Editing a minibinder against peptidase inhibitor I78

The starting design is an 88-residue minibinder that sets its third and fourth helices against the target, peptidase inhibitor I78 from Sphingomonadales. All structures and binding outcomes here are computed predictions, not measurements.

Target: MIHTGKLIAILPAAALAACATTSANEPGTPDAGNAETAMCDPAAAQSYVGQKATPQVGEQILDATGARQLRWGPPRTAFTMDFRQDRVNVMYDDAMTITQVTCG

Starting design: SYVERARRAYREFVRRNGDRVSPELLEEFEREMEKALSSPEGEAIGKMLLNLLENLLEASEEMSDEEVEERLEAIRKLLEYDYKEANQ

In silico complex, binder last:
């Protein structure tokens, strides 16, 4: 059994099979669900465009959008478009200024 | 802690991708990362850094070496800029 070093390069299948982390909306948990119908409301965070990309602002965006996950987007990068309805994407430029907030 | 998790994520990035970027960037990134993580804002910076590094790790196999280096450089600028410019 040779070739272990080359063939095992496949095993870093990014172990982020997080598709099961999304809770289905349950009618029996009204106080836990925050009663919001949107899983990520990007309109609620548009006022943060123009602010500094800091961890504190990121927490405020999570709270405002209702998203459960945040993904920072550095400038001039292409995202993998794995669509997640409970994630807010916060993009910033070279001046560390938030330029765009989207859900997905 | 986010400081330790960010350190671990960077070490993993270097182990998997270190030959894809210049050694000078790797050394400079590590120096700036440790300085930022040791600051009073280190836990908050560590949380943001962890997010950025994990995202880079996830995407790195689909990126060219030039794209990997550019993104690491963009993250390095955040480390330099954020903790020095944010005390207002």
């Amino acid at each position: 059994m040779i070739h272990t070093g080359k063939l095992i390069a496949i095993l870093p299948a990014a172990a982020l099979a997080a598709c099961a982390t999304t809770s289905a909306n349950e009618p029996g948990t009204p106080d836990a669900g925050n009663a919001e119908t949107a899983m990520c409301d990007p309109a609620a965070a548009q006022s943060y465009v123009g602010q500094k990309a800091t961890p504190q602002v990121g927490e405020q965006i999570l709270d405002a959008t209702g998203a459960r996950q945040l993904r920072w987007g550095p400038p001039r990068t292409a995202f993998t478009m794995d669509f997640r309805q409970d994630r807010v994407n916060v993009m910033y430029d070279d001046a560390m200024t938030i330029t765009q907030v989207t859900c997905g | 802690s986010y400081v330790e998790r960010a350190r671990r994520a960077y070490r993993e990035f270097v182990r998997r991708n270190g030959d894809r970027v210049s050694p000078e960037l790797l050394e400079e990134f590590e120096r700036e990362m440790e300085k930022a993580l040791s600051s009073p804002e280190g836990e908050a910076i560590g949380k943001m850094l962890l997010n950025l590094l994990e995202n880079l790790l996830e995407a790195s196999e689909e990126m060219s070496d030039e794209e990997v280096e550019e993104r690491l450089e963009a993250i390095r600028k955040l480390l330099e800029y954020d903790y020095k410019e944010a005390n207002q």

On binder helix 3, Met48 nestles among target Ala53, Thr54, Pro55 and Trp72. Binder Asn51 hydrogen-bonds to the target backbone, and binder Lys47 forms a salt bridge with target Glu59. On helix 4, Leu78 and Tyr81 both rest against target Met96. Every edit is to the binder, and each round starts from the best design so far, called the parent sequence.

1. Does Y81E with A86H retain, exceed or fall short of the parent sequence's binding? Tyr81 lies against target Lys52 and Met96, while Ala86 makes no lasting contact. Result: Predicted binding falls far short. No reliable bound arrangement emerges, possibly because glutamate is a poor substitute for a ring beside methionine.

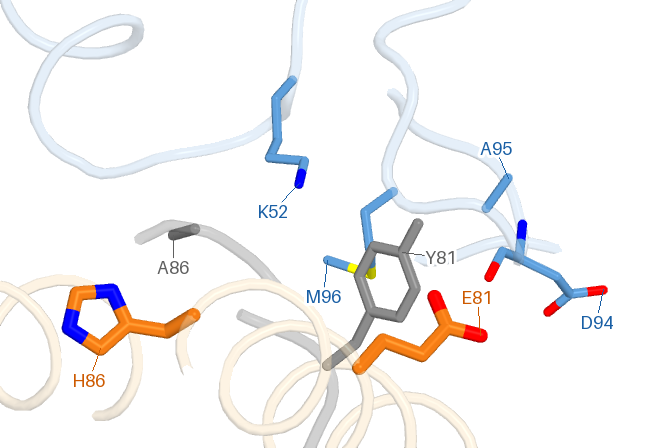
Y81E and A86H overlaid on the earlier pose near target Lys52 and Met96, with old side chains gray, new ones orange and target residues blue. Only one of the repeated predictions is pictured each time, with dashes for its possible hydrogen bonds; the discussion ignores those that don't recur across predictions.

2. Would S38G, E69R and L78V be an upgrade? Only Leu78 reaches the target, at Tyr92 and Met96. Result: Yes, a predicted upgrade, and all three carry forward. Val78 touches only target Tyr92. A smaller side chain may fit better here, though the contacts do not explain the gain.

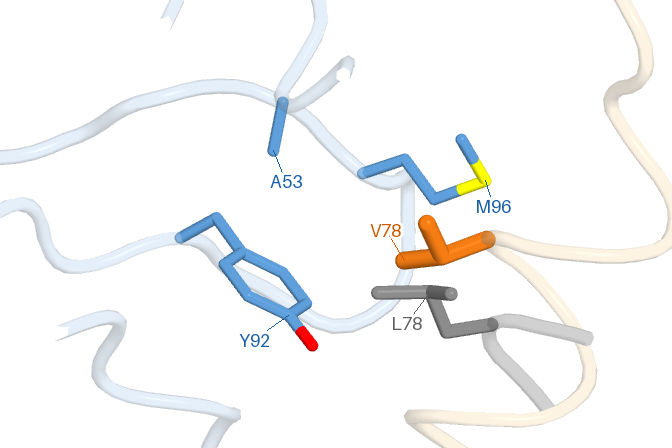
L78V beside target Ala53, Tyr92 and Met96.

3. Do A74S and V78T improve affinity? Ala74 grazes target Pro74, Pro75 and Tyr92, the last also touched by binder Val78. Result: Yes, predicted affinity improves, and both are kept. Thr78 hydrogen-bonds to target Tyr92 and touches target Met96, while binder Ser74 stays peripheral. Binder Met48 now reaches that tyrosine too. Threonine may help by offering a hydroxyl in a valine-like shape.

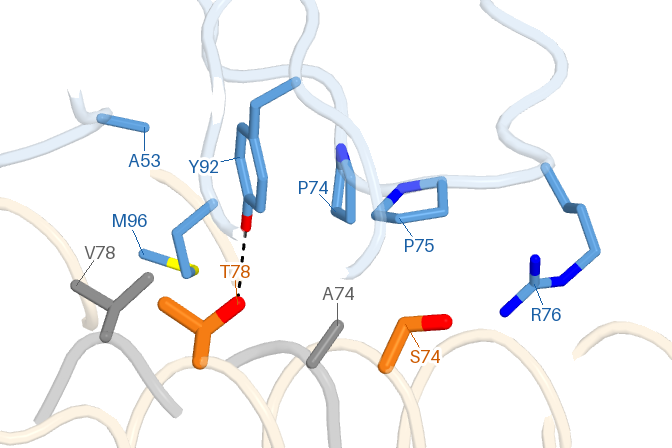
V78T and A74S near target Pro74, Pro75, Tyr92 and Met96.

4. How does K47E with Y83Q compare with the parent sequence? Lys47 pairs with target Glu59, and Tyr83 currently leans on target Thr54 and Met96. Result: Modelled binding falls short. Glu47 touches target Pro55 but sits near the negative target Glu59, and binder Gln83 loses contact. Repulsion and lost packing could both contribute.

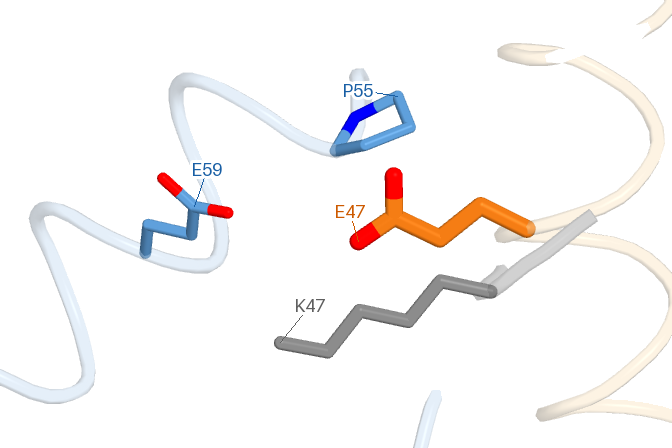
K47E beside target Pro55 and Glu59.

5. Suppose K47N, R71I and T78F go in: is that an upgrade? Lys47 makes the salt bridge, Arg71 touches target Pro74 and Thr77 and bonds to the target Ala78 backbone, and Thr78 bonds to target Tyr92. Result: No, a large predicted downgrade. The binder has no dependable placement, perhaps because three polar interactions are disturbed at once.

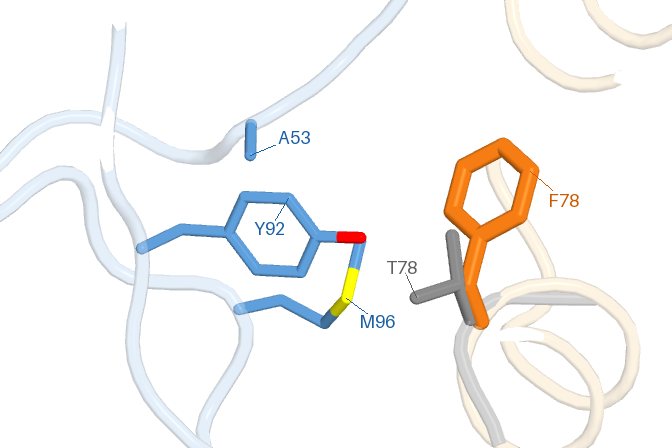
T78F overlaid on the earlier pose near target Tyr92 and Met96.

6. Can M48L, Y81M and A86G raise affinity? Met48 sits among target Ala53, Pro55, Trp72 and Tyr92; binder Tyr81 meets target Met96, and binder Ala86 has no steady partner. Result: No, computed affinity drops sharply. The complex is too uncertain to read. Since leucine and methionine are both hydrophobic, shape may matter beyond oiliness.

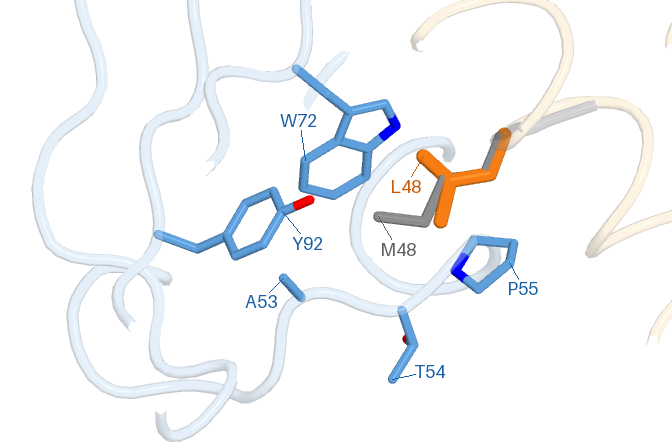
M48L overlaid on the earlier pose among target Ala53, Pro55, Trp72 and Tyr92.

7. Does R76K with Y81K match, beat or trail the parent sequence? Binder Arg76 is off the interface, and Tyr81 rests on target Met96. Result: It trails far behind in predicted binding. Lys81 still reaches that methionine, and binder Glu85 gains a salt bridge to target Lys52. The likely cost is trading a broad ring for a flexible, charged chain.

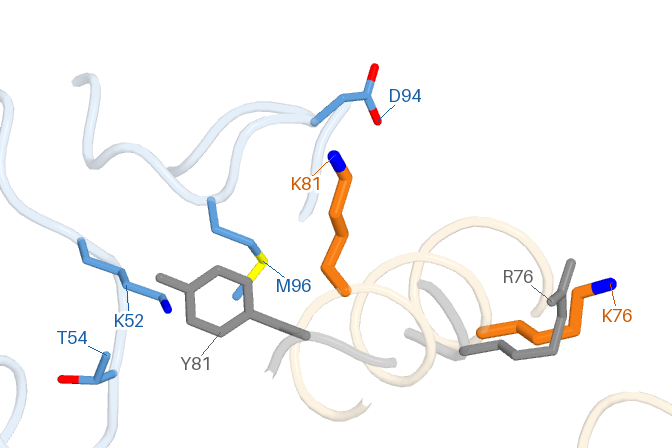
Y81K and R76K with target Lys52, Asp94 and Met96.

8. Would swapping in A44S and M48F upgrade binding? Ala44 touches target Pro55, and Met48 spans target Ala53, Pro55, Trp72 and Tyr92. Result: No, a steep downgrade is predicted. No convincing complex forms. A rigid ring may not fit where methionine can bend.

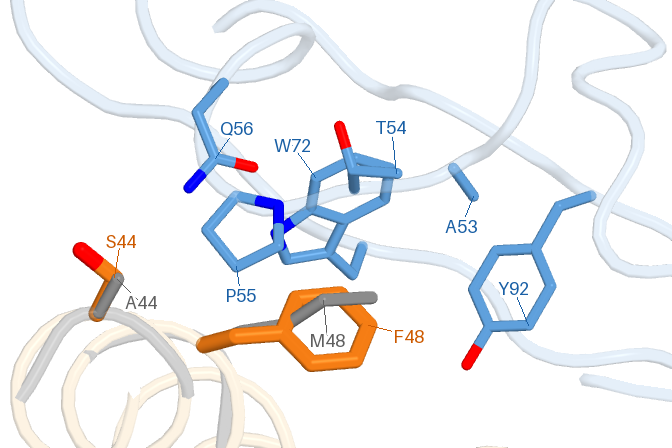
M48F and A44S overlaid on the earlier pose near target Pro55, Trp72 and Tyr92.

9. Is affinity improved by N51Q and L52I? Asn51 bonds to the backbone of target Leu70 and Trp72, while binder Leu52 presses on target Trp72 and Pro74. Result: No, predicted affinity drops greatly, and the binder's placement is unreliable. Glutamine's extra carbon may misalign the amide, although this round cannot separate the two edits.

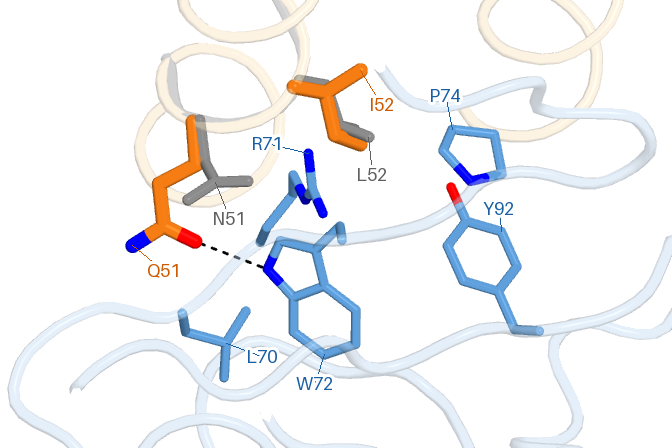
N51Q and L52I near target Leu70, Trp72 and Pro74.

10. Where do A44R, A59F and Y83H leave binding? Ala44 meets target Pro55, Ala59 skims target Thr80, and Tyr83 covers target Thr54 and Met96. Result: Far short of the parent sequence, by prediction. Arg44 forms a salt bridge with target Glu59, and Phe59 lies against target Ala78, Phe79 and Thr80. However, binder Lys47 loses its bridge and His83 makes no steady contact, so the new interactions may displace more useful ones.

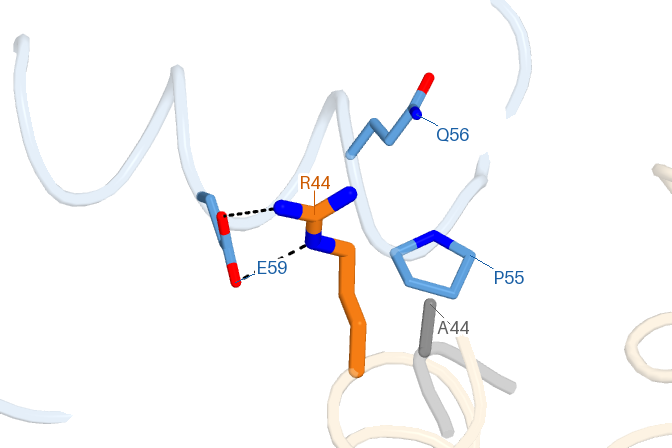
A44R beside target Pro55, Gln56 and Glu59.

11. Suppose the edits are M48F and T78I: would binding benefit? Met48 and Thr78 both touch target Tyr92, the threonine with a hydrogen bond. Result: No, a large modelled downgrade, with no trustworthy arrangement. Phe48 is the feature shared with round 8, though losing the hydroxyl at 78 may also hurt.

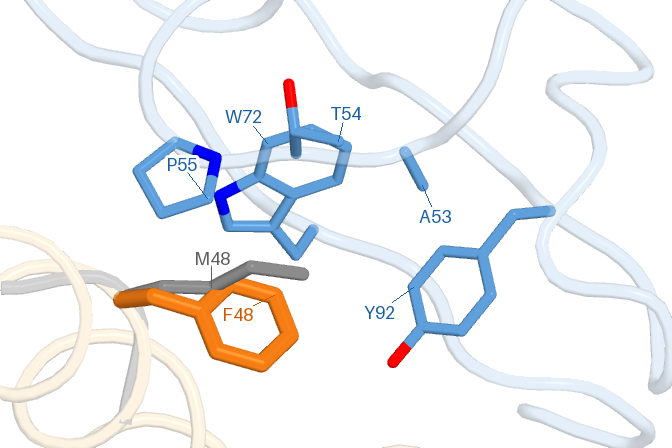
M48F overlaid on the earlier pose among target Ala53, Pro55, Trp72 and Tyr92.

12. Do A59V and D82N increase affinity? Ala59 brushes target Thr80, and Asp82 has no stable contact. Result: Yes, predicted affinity improves greatly, and both join the parent sequence. Asn82 hydrogen-bonds to the target Ala53 backbone and touches target Thr54, while binder Val59 remains marginal. Removing the charge may let position 82 settle against the target, but neither edit is tested alone.

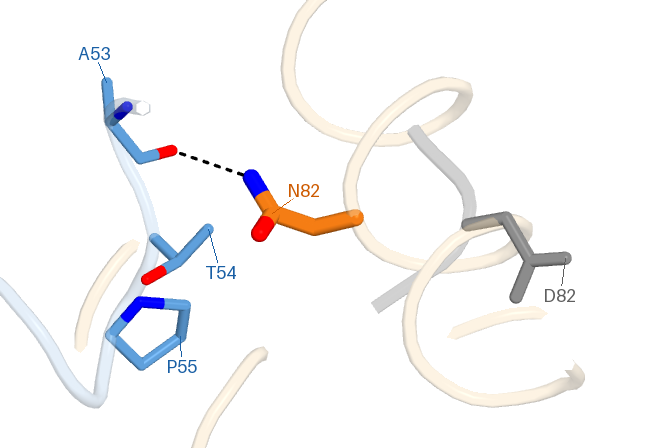
D82N near target Ala53 and Thr54, with the old binder overlaid on the new pose.

13. Does A44V with K77R retain, exceed or fall short of the parent sequence's binding? Ala44 rests on target Pro55, and Lys77 grazes target Met96. Result: Predicted binding is roughly retained, and neither is kept. Val44 holds the same contact. Arg77 pairs with target Asp94 but nears target Arg76, so attraction and repulsion may cancel.

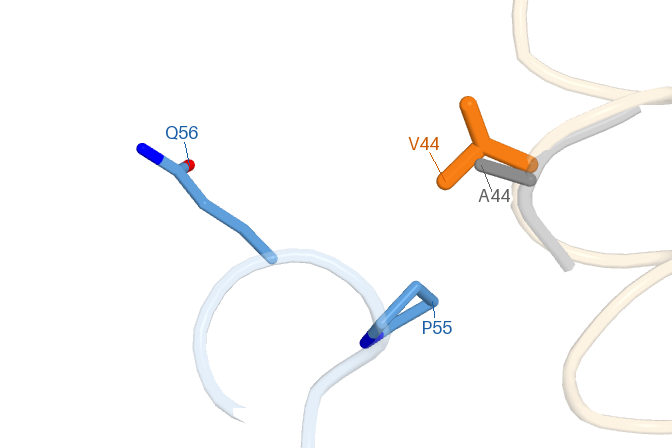
A44V beside target Pro55 and Gln56.

14. Would N51F and T78I be a step up? Asn51 bonds to the target backbone at Leu70 and Trp72, and binder Thr78 to target Tyr92. Result: No, a predicted step down. Phe51 touches target Leu70, and Ile78 touches target Tyr92 and Met96. Neither side chain can hydrogen-bond, which probably accounts for the loss.

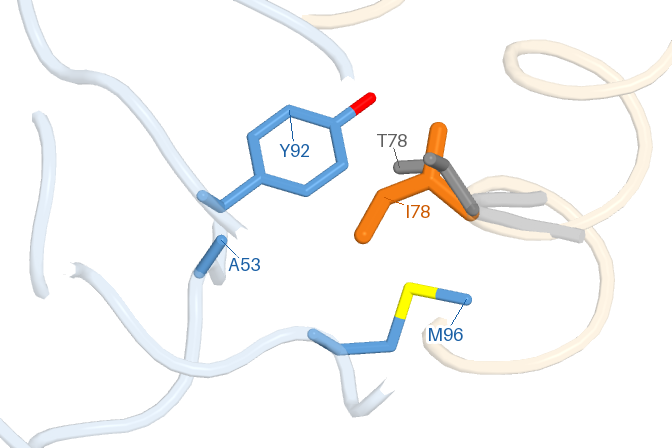
T78I beside target Ala53, Tyr92 and Met96.

15. Does affinity rise with A44V and N51M? Ala44 contacts target Pro55, and Asn51 holds the target backbone. Result: No, computed affinity drops. Met51 lies against target Leu70 and Trp72 without bonding to them. Val44 keeps its contact and appears tolerated in round 13, which points to the missing amide.

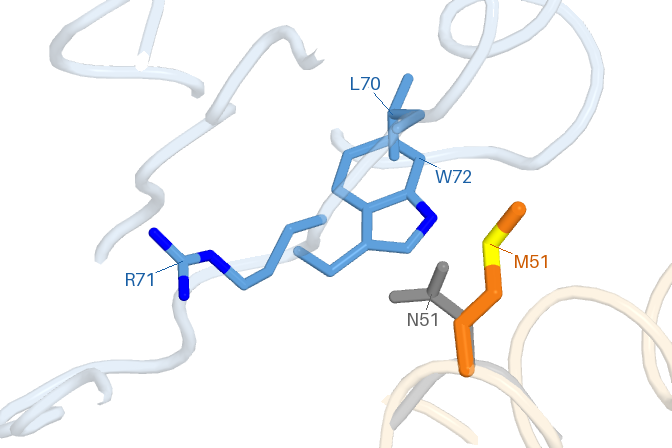
N51M beside target Leu70, Arg71 and Trp72.

16. How does Y81F with N82L measure up? Tyr81 meets target Lys52 and Met96, while binder Asn82 engages target Ala53 and Thr54. Result: Modelled binding is about the same, so the parent sequence stands. Phe81 keeps the ring's contacts and adds target Thr54, and Leu82 rests on target Thr54 and Pro55. The tyrosine hydroxyl seems dispensable, and packing at 82 may replace the hydrogen bond.

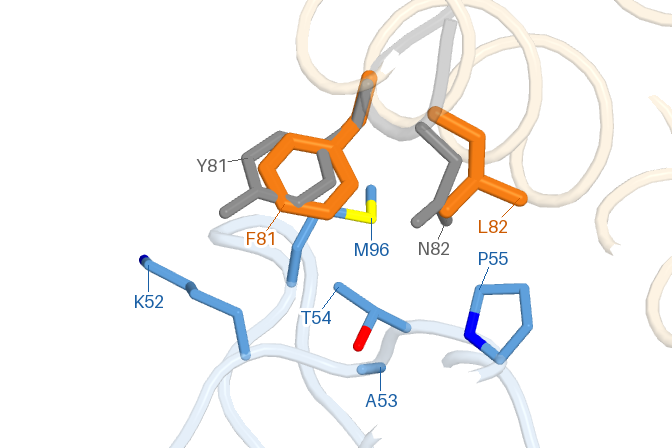
Y81F and N82L near target Lys52, Thr54, Pro55 and Met96.

17. Suppose L52I, E70V and Y81F come together: is that an upgrade? Leu52 touches target Trp72 and Pro74, Glu70 skims target Arg76, and Tyr81 meets target Lys52 and Met96. Result: No, the prediction is more of a wash, and none is kept. All three keep their partners. Ile52 seems tolerated, casting suspicion on N51Q in round 9.

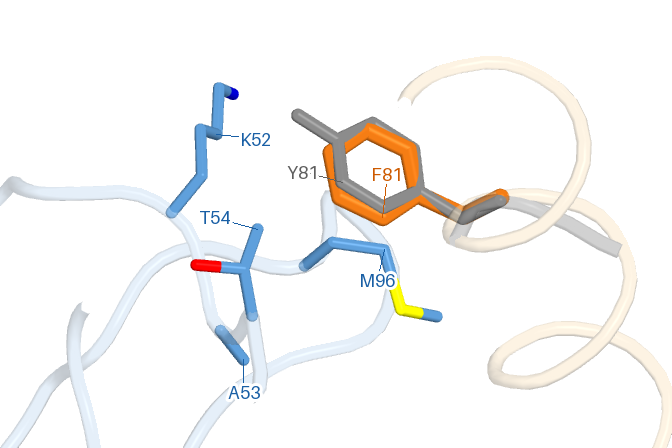
Y81F beside target Lys52, Thr54 and Met96.

18. Do T78Y and Y81L strengthen affinity? Thr78 bonds to target Tyr92, and Tyr81 lies against target Lys52 and Met96. Result: No, predicted affinity falls steeply. Both new residues touch only target Met96, and binder Asn82 loses its contacts. Added bulk at 78 and the missing ring at 81 may unseat this stretch of helix.

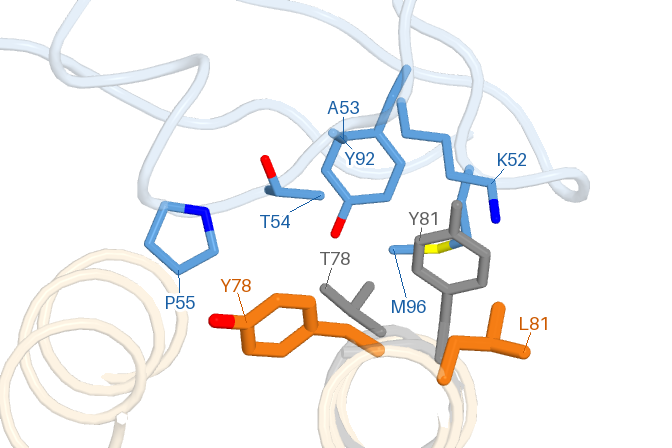
T78Y and Y81L near target Lys52, Tyr92 and Met96.

19. Do V59A, S60E and T78P match, beat or trail the parent sequence? Val59 brushes target Thr80, binder Ser60 has no steady partner, and Thr78 bonds to target Tyr92. Result: They trail in predicted binding. Pro78 touches target Tyr92 and Met96 without a hydrogen bond, and binder Asn82 disengages. Proline may also distort the helix.

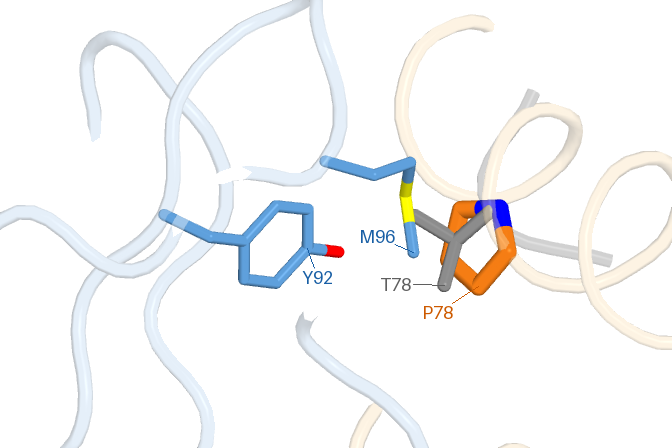
T78P beside target Tyr92 and Met96.

The best design comes from round 12 and carries S38G, A59V, E69R, A74S, L78T and D82N. Its interface is confidently modelled, and it is predicted to bind far better than the start.

Final design: SYVERARRAYREFVRRNGDRVSPELLEEFEREMEKALGSPEGEAIGKMLLNLLENLLEVSEEMSDEEVRERLESIRKTLEYNYKEANQ

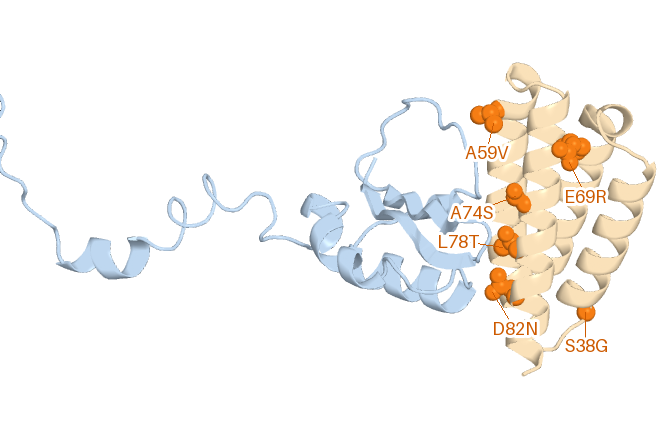
The final complex, with the target pale blue, the binder pale orange and side chains that differ from the start as orange spheres.

On binder helix 3, the predictions favor flexible methionine at 48 against target Pro55 and Trp72, asparagine at 51 to bond with the target backbone, and lysine at 47 opposite target Glu59. Alanine or valine appears to suit 44, and leucine or isoleucine 52.

On helix 4, they favor small, hydroxyl-bearing threonine at 78 beside target Tyr92, an aromatic ring at 81 against target Lys52 and Met96, and an uncharged residue, asparagine or leucine, at 82 near target Thr54.

Because the edits come in groups, these preferences are inferences. The predictions argue against leucine or phenylalanine at 48, longer or nonpolar side chains at 51, a negative charge at 47, bulk or proline at 78, and losing the ring at 81.